Substitutions in a minibinder against histidinol phosphatase

The target is histidinol phosphatase from Deinococcus.

Target sequence: MQNNLVFRAGVQVMRVDLHVHTEVSHDCRTPLRDIPAWMLRTNTRVIAVTDHDQARGGPELARIVADLGLQGRLSIIPGAEITTTEGELNALFLQERIPKGLTPEETVREIKAQGGLVMLQHGFDPLKRYRLRPEATRRIAADIDVVEVFNSRLSRHHWNGVALAWAQQRGLPVCAGSDAHTLRDIGEAWVETPFRTVRTPAELLAALRDGVVGGHWTHPVYAYGRKQWRTLNGRFRRPR

Starting binder: SMQREVLLYAVRQVIIELPDEEGRRELLRMLEEVERNDFGDEEFARRVRAILNMLREFGPDPKEAADILQEVLDRMMQ

A model of the two together, with the target as the first chain:
């Protein structure tokens, strides 16, 4: 099994992708058992499994990682992409499934009650039909723990920049998500950070703080204009 | 400052994705003037608001982006 190591100035680094769908989602066929090898191959050492309205994908994948003896090299964050009455919210570090169809406020309470993190994913793109409604985002803004400021599948790249400005002004931690629906999508958006295992919310937030956002935006219009995009603890670099 | 740099970056991303070439060029010129100069808060805000107001004229996507970025600017200036 190929294991690609990456170093920056003598420090081992890794990619963190916090928005991944698997075969547990109705719209994805990626077998869980194929994911660990791909994570090693792409140096994606941390993923959050955010299947639609299901929380079992993360624990099942973590068991596969453990059975392969890879729990010291790969970290799996259990989570879900939860349907609320006003759009979707991502949850990280879920222990149990949260029912779909709760209000955003109820969904936030359920996430927090489990010790999970509330993630605002693809929150501003109006062509993401199930984005959280702007009014709901405003109501729960104080409860958001992490903002996705790079999503590989947005309708326009500028919505990533809008999310970054929104999060940075609020001093919120930022992350990236491939919104993967195939195996090869995994790791196409990332935070690059010093290597560590990530088992707790505090460890994730530390890794995000120390990292730089990057990714490939895969919309066909931007295939030729794709550029490396970096953010380091709220810092970012302009495209060149 | 970092907050200014991130805001101007976000504004630039909206401008460069406009289909109207003449509008894009004019907005970039206005933005580059803000980027090159170390304006005080009031002048910075005034110039960025002018850019956001122009963006609103280019369609529903630029209008919504400008509305969100206006809220970011207003919070920065509090």
């Amino acid at each position: 099994m190929q294991n690609n190591l990456v170093f920056r100035a003598g420090v081992q680094v890794m990619r963190v992708d916090l928005h991944v769908h698997t075969e547990v989602s109705h719209d994805c066929r990626t077998p869980l058992r194929d994911i660990p090898a791909w994570m090693l191959r792409t140096n994606t050492r941390v993923i959050a499994v955010t299947d639609h309205d299901q929380a079992r994908g993360g624990p099942e994948l973590a068991r596969i990682v453990a059975d392969l003896g890879l729990q010291g090299r790969l970290s799996i964050i259990p989570g879900a992409e939860i349907t609320t009455t006003e759009g979707e919210l991502n949850a990280l570090f879920l222990q149990e499934r949260i029912p779909k169809g709760l209000t955003p406020e109820e969904t936030v309470r359920e996430i927090k009650a489990q010790g999970g993190l509330v993630m605002l994913q693809h929150g501003f793109d109006p062509l993401k039909r199930y984005r959280l409604r702007p009014e709901a985002t405003r109501r729960i803004a104080a409860d958001i723990d992490v903002v996705e400021v790079f999503n590989s599948r947005l309708s326009r790249h500028h919505w990533n920049g809008v999310a970054l400005a929104w999060a940075q002004q609020r001093g919120l931690p930022v992350c990236a998500g491939s919104d993967a629906h195939t195996l090869r999508d995994i790791g196409e958006a990332w935070v690059e950070t010093p290597f560590r295992t990530v088992r707790t919310p505090a460890e994730l937030l530390a890794a995000l703080r120390d990292g730089v956002v990057g990714g490939h935006w895969t919309h066909p219009v931007y295939a030729y204009g794709r550029k490396q995009w970096r953010t380091l603890n709220g810092r970012f670099r302009r495209p060149r | 400052s970092m907050q200014r740099e991130v805001l101007l970056y976000a504004v630039r991303q909206v401008i460069i994705e406009l289909p109207d070439e003449e509008g894009r060029r004019e907005l970039l010129r206005m933005l580059e003037e803000v980027e090159r100069n170390d304006f005080g808060d009031e002048e910075f805000a005034r110039r960025v608001r002018a850019i956001l107001n122009m963006l609103r004229e280019f369609g529903p996507d630029p209008k919504e982006a400008a509305d969100i970025l206006q809220e970011v600017l207003d919070r920065m200036m509090q």

All structures and binding changes here are computer predictions, not laboratory measurements.

1. Q: The starting binder is the first template, meaning the best design so far. What happens with phenylalanine in place of Val6, tryptophan in place of Tyr9, methionine in place of Gln13 and proline in place of Glu17, all in helix 1?

A: Predicted affinity decreases sharply, and no reliable binding arrangement emerges. In the template, these residues line the target's His157 to Gln168 helix. Larger rings may crowd it, and proline could distort the binder's helix, but the effects cannot be separated.

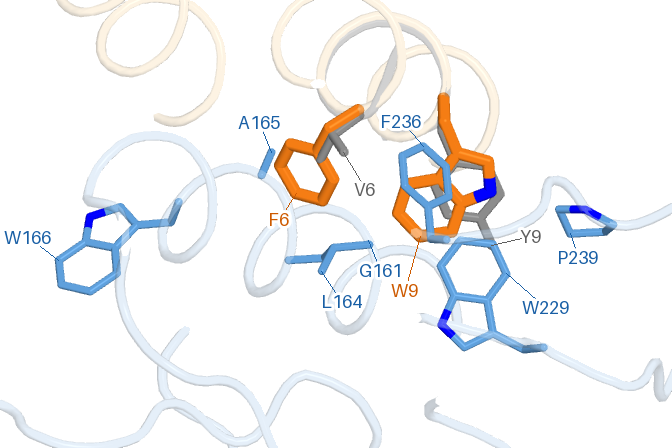
Phenylalanine at binder position 6 and tryptophan at 9 near Gly161, Leu164 and Ala165, with old side chains gray, new ones orange and target residues blue. The close-ups each come from a single predicted structure, whose polar contacts are dashed; only those that persist from model to model count as bonds in the text.

2. Q: What about leucine in place of Val14, tryptophan in place of Glu17, phenylalanine in place of Ile68 and glutamine in place of Arg75?

A: The variant comes out far behind in the prediction, with its placement uncertain. Val14 and Glu17 normally meet the target's His158, while Ile68, in helix 4, rests on its Phe124 and Val162. Three enlarged side chains may overfill these sites.

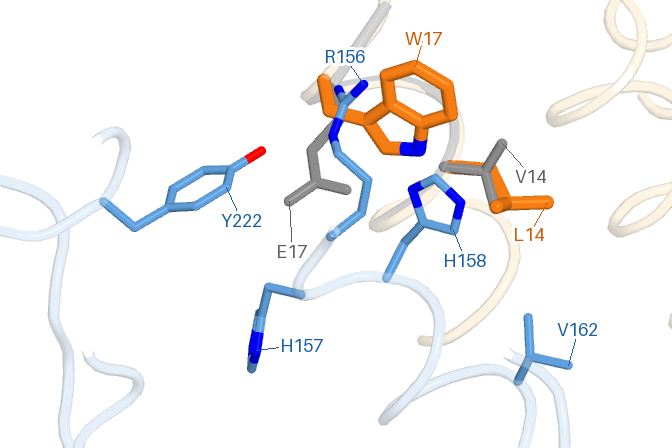
Leucine at binder position 14 and tryptophan at 17 near the target's Arg156, His157 and His158.

3. Q: How does the binder fare with arginine in place of Met2, isoleucine in place of Val11, arginine in place of Ala50 and methionine in place of Phe58?

A: The set is predicted to be harmless, with no gain, so the template stays. Met2 lies against the target's Arg235, whereas Arg2 only grazes its Gln168. The other positions make no lasting target contact, which probably explains their tolerance.

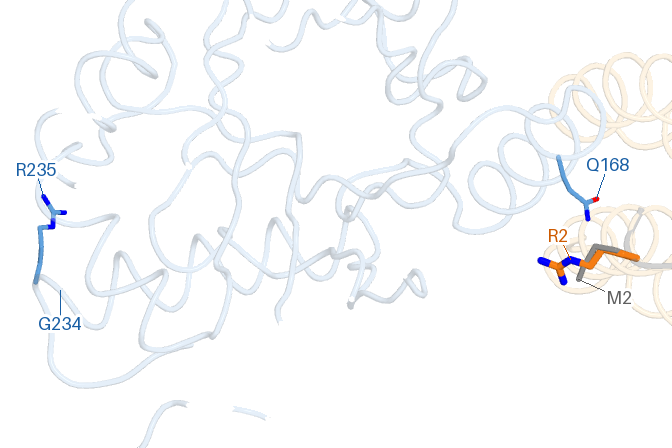
Arginine at binder position 2 with the target's Gln168 and Arg235.

4. Q: What follows from histidine in place of Met2, tyrosine in place of Glu35, tyrosine in place of Val72 and glutamine in place of Arg75?

A: A much weaker binder is expected, and the model cannot place it reliably. In helix 4 of the template, Val72 sits against the target's Ala165 and Gln169, and Arg75 hydrogen bonds to Gln169. Tyrosine may be too bulky at 72, though it is only one suspect.

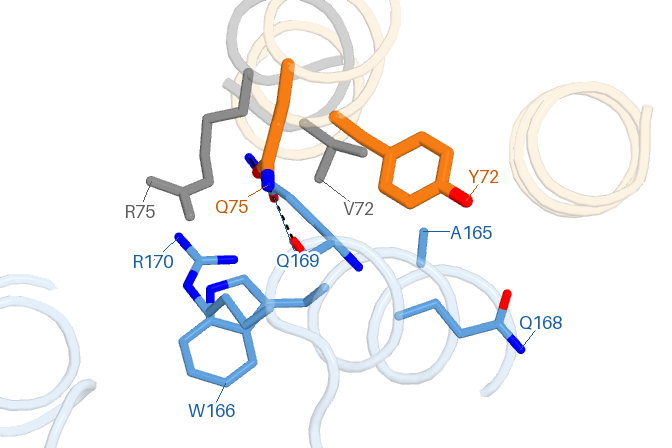
Tyrosine at binder position 72 and glutamine at 75 near the target's Ala165, Gln169 and Arg170.

5. Q: What does asparagine in place of Glu64, in helix 4, do alone?

A: Predicted affinity decreases. Glu64 forms a salt bridge with the target's Arg131 and leans on its Trp159. Neutral, shorter asparagine only brushes Pro126 and Trp159, and a new hydrogen bond from binder Asp61 to target His158 apparently cannot compensate.

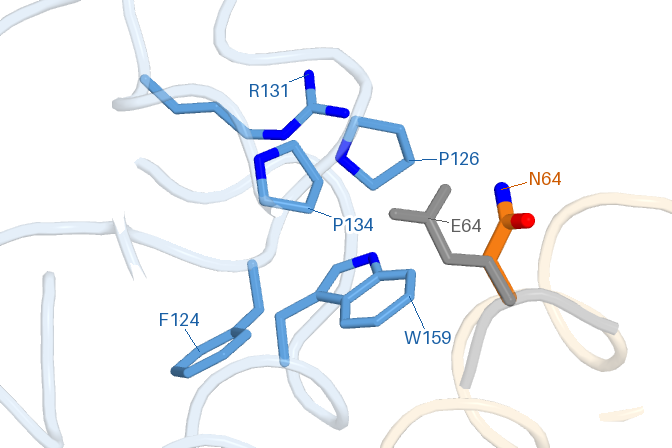
Asparagine at binder position 64 with the target's Pro126, Arg131 and Trp159.

6. Q: What about glutamine in place of both Val72 and Arg75?

A: The pair is predicted to be very harmful, leaving no trustworthy complex. It puts a polar group where valine meets the target's Ala165 and removes the arginine that bonds to its Gln169. Either could be responsible.

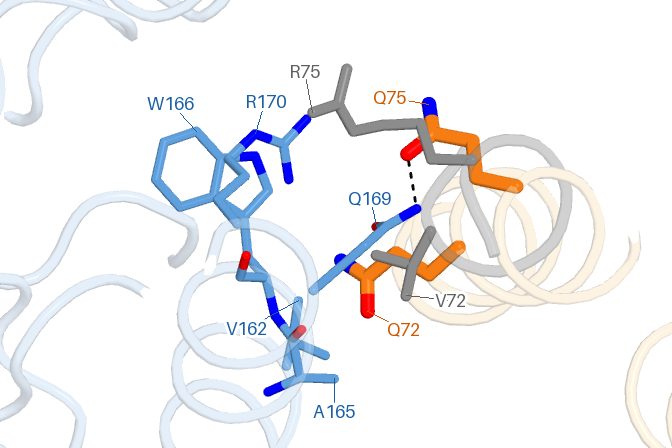
Glutamines at binder positions 72 and 75 near the target's Ala165, Gln169 and Arg170.

7. Q: What happens with lysine in place of Glu5, Glu17 and Arg75, plus tyrosine in place of Glu64?

A: This variant comes out behind in the prediction. The binder shifts, and Lys17 keeps none of glutamate's contacts with the target's Arg156, His157 and His158, perhaps because Arg156 repels it. Tyr64 meets the target's Phe124 and Pro134 instead of Arg131 and Trp159, and Lys75 lacks the hydrogen bond to Gln169.

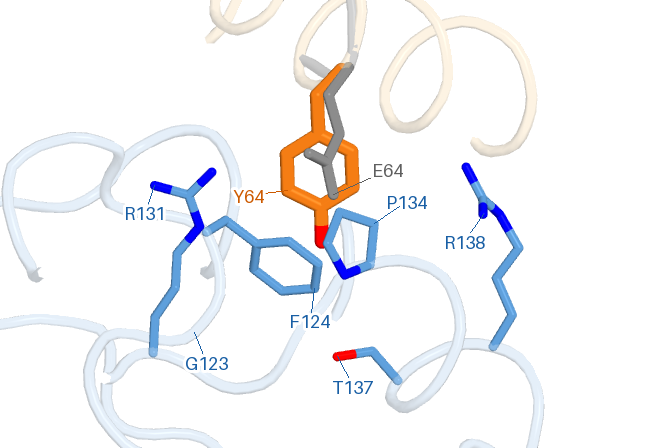
Tyrosine at binder position 64 with the target's Phe124, Arg131 and Pro134.

8. Q: How does glutamate in place of both Met2 and Gln13 fare?

A: A weaker binder is expected. Glu2 trades methionine's contact with the target's Arg235 for a hydrogen bond to its Gln168, while Glu13 still touches His158. The binder's Asp61 even gains hydrogen bonds, so the contacts do not explain the decline.

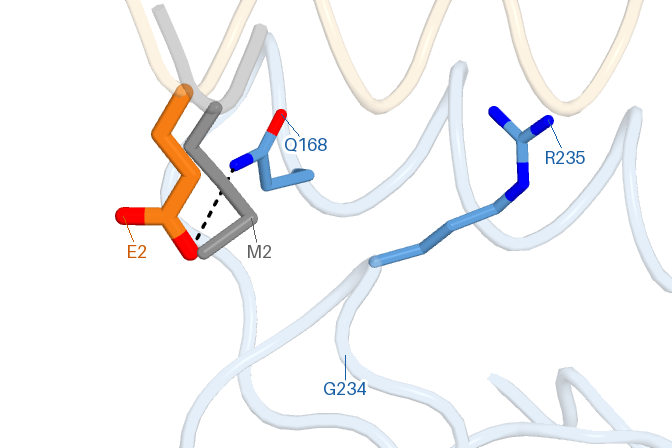
Glutamate at binder position 2 with the target's Gln168 and Arg235.

9. Q: What is the effect of alanine in place of Met76, late in helix 4?

A: Predicted affinity is essentially unchanged, and the template stays. Both residues merely skim the target's Gln169, so the long side chain seems to contribute little.

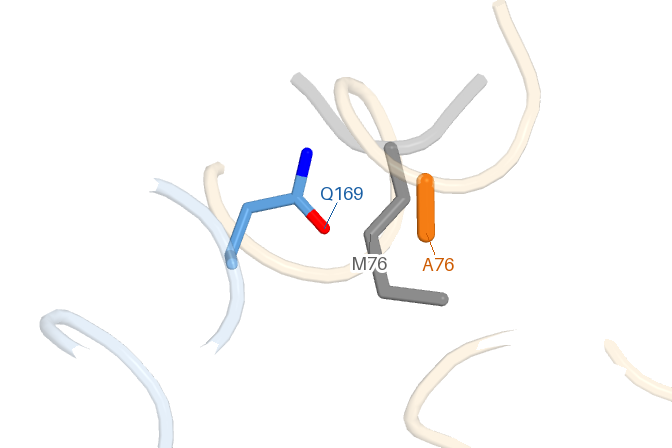
Alanine at binder position 76 beside the target's Gln169.

10. Q: What about aspartate in place of Glu17?

A: Predicted affinity increases, and this variant becomes the template. Asp17 still touches the target's Arg156 and hydrogen bonds to its His158, but gives up glutamate's backbone hydrogen bonds and His157 contact. The shorter acid may fit more comfortably, though the contacts alone do not explain the gain.

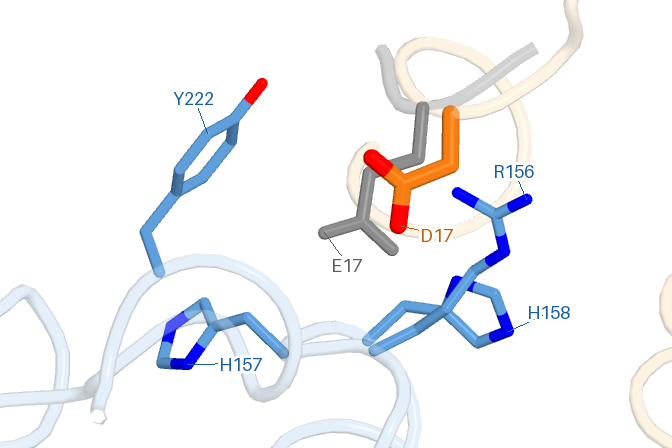
Aspartate at binder position 17 with the target's Arg156, His157 and His158.

11. Q: What does asparagine in place of Val6 do?

A: Predicted affinity decreases steeply, and no dependable arrangement is found. Val6 nestles against the target's Leu164, Ala165 and Gln168. Asparagine is similar in size but polar, suggesting that this patch needs a nonpolar partner.

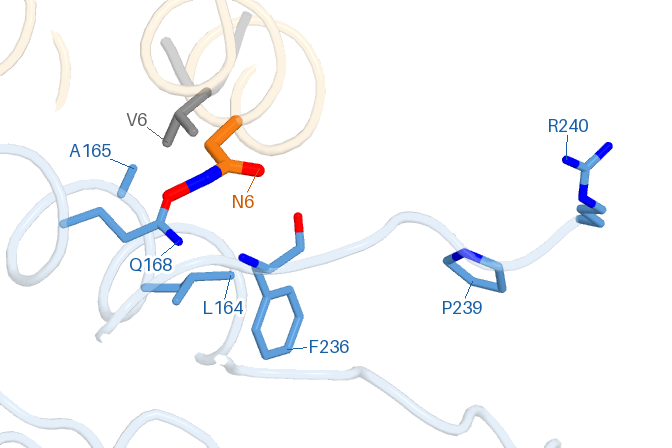
Asparagine at binder position 6 near the target's Leu164, Ala165 and Gln168.

12. Q: What happens with glutamate in place of Arg75?

A: The substitution is predicted to be harmful. Arg75 lies near the target's like-charged Arg170, and glutamate turns that pairing into a salt bridge. However, the hydrogen bond to Gln169 disappears, and it may matter more than matching charges.

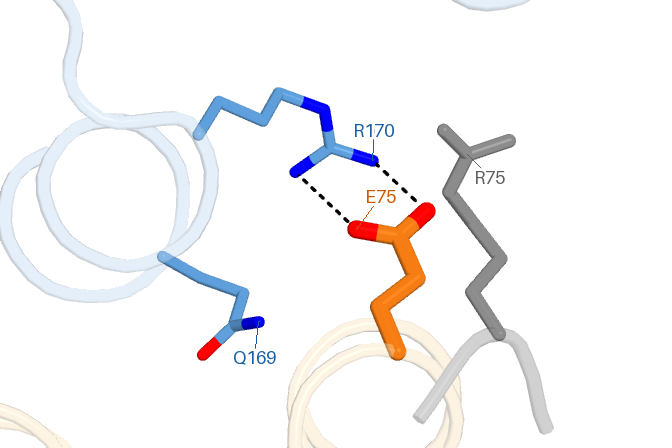
Glutamate at binder position 75 with the target's Gln169 and Arg170.

13. Q: What about isoleucine in place of Val11, with glutamate in place of Gln13, Asp61 and Lys63?

A: The variant comes out ahead in the prediction, and all four substitutions enter the template. Glu61, longer than aspartate, reaches a salt bridge with the target's Arg156 while still touching its Trp159. That is a plausible cause, though not isolated. Glu13 stays on His158, and positions 11 and 63 have no steady target partner.

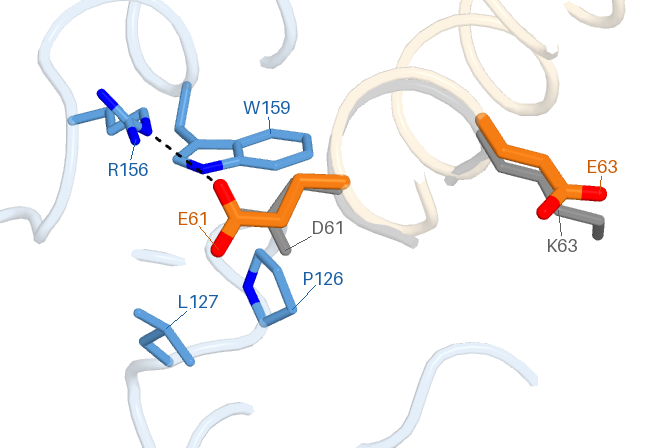
Glutamates at binder positions 61 and 63, with the target's Arg156 and Trp159.

14. Q: How does leucine in place of both Met2 and Val72 fare?

A: A far weaker binder is expected. Position 2 only grazes the target before and after. Leu72 adds contact with the target's Trp166, but binder Ala10 and Leu69 lose target Gly161 and Val162, and binder Glu71 switches its salt bridge from Arg170 to Arg138. The larger side chain may prop the helices apart.

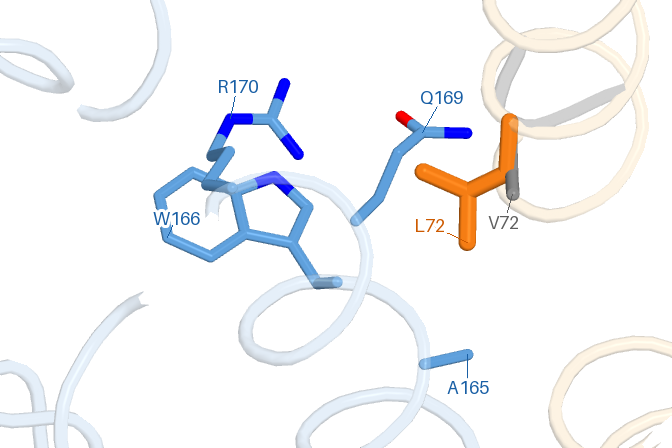
Leucine at binder position 72 with the target's Ala165, Trp166 and Gln169.

15. Q: What follows from alanine in place of Leu27 and valine in place of Glu64?

A: The pair is predicted to be helpful and is carried into the template. Val64 gives up the salt bridge to the target's Arg131 and lies against its Trp159, a natural partner for a nonpolar side chain. Position 27, in helix 2, makes no steady target contact, but an indirect contribution remains possible.

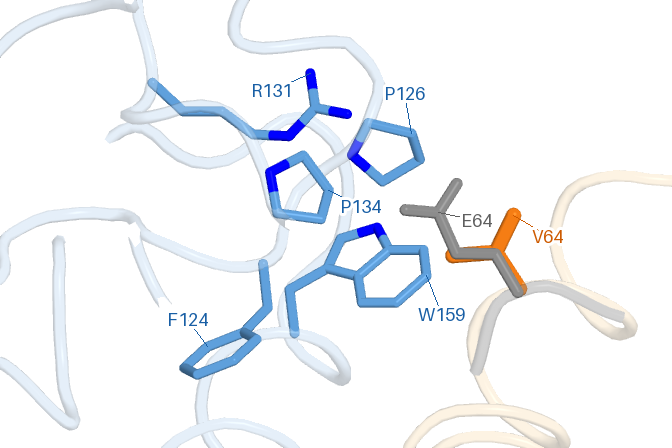
Valine at binder position 64 with the target's Arg131 and Trp159.

16. Q: What does leucine in place of Ile68 do?

A: Predicted affinity decreases. Both isomers touch the target's Phe124 and Val162, but binder Tyr9 loses target Gly161, and Glu71 loses its salt bridge to Arg170. The different branching probably changes how the binder sits.

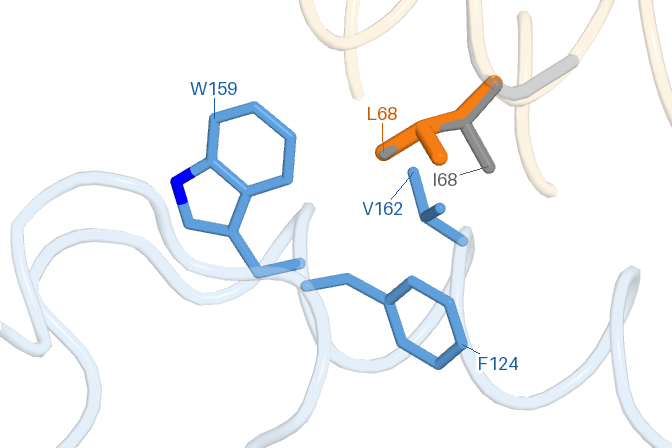
Leucine at binder position 68 with the target's Phe124 and Val162.

17. Q: What about phenylalanine in place of Tyr9, methionine in place of Glu35, and glutamate in place of Val64 and Gln70?

A: The prediction puts this variant far behind. Phe9 meets the target's Leu232 instead of Gly161, and Glu64 exchanges Trp159 for the Arg131 salt bridge. Positions 35 and 70 stay off the interface. Either lost contact could contribute.

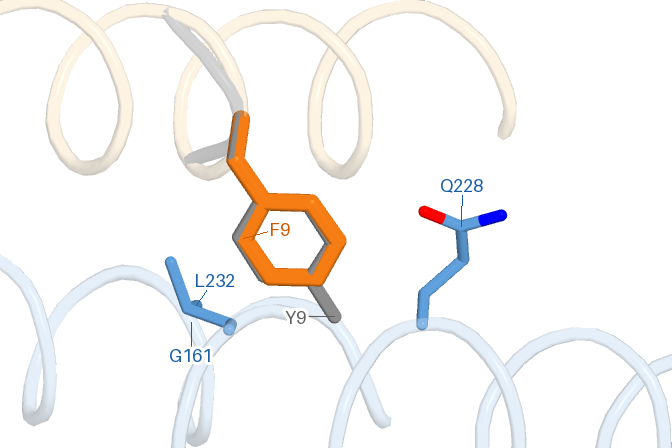
Phenylalanine at binder position 9 with the target's Gly161 and Leu232.

The best design is variant 15, which carries Ile11, Glu13, Asp17, Ala27, Glu61, Glu63 and Val64. It has a confidently modelled interface and is expected to be a much stronger binder than the starting design.

Final binder: SMQREVLLYAIREVIIDLPDEEGRREALRMLEEVERNDFGDEEFARRVRAILNMLREFGPEPEVAADILQEVLDRMMQ

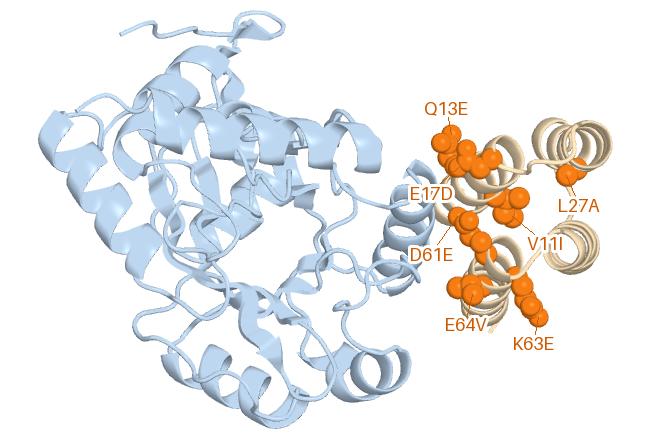
The final complex, with the target pale blue, the binder pale orange and side chains that differ from the start as orange spheres.

The predictions favor a binder whose helices 1 and 4 fit closely around the target's helix from His157 to Arg170. Compact nonpolar residues suit the core: binder Val6 against Leu164 and Ala165, Val64 against Trp159, Ile68 against Phe124 and Val162, and Val72 against Ala165. The binder's Tyr9 and Ala10 cover Gly161, Val14 meets His158, and Ala65 and Leu69 rest on Trp159 and Val162.

At the edges, the predictions favor acids at binder positions 17 and 61, near the target's Arg156, and Arg75 hydrogen bonding to Gln169. They disfavor asparagine at 6 or 64, leucine at 68 and glutamate at 75. Bulkier or polar residues at 72 also look risky, although these appear only in combinations. A new salt bridge is not worth pursuing at the cost of a snug fit or a well-placed hydrogen bond.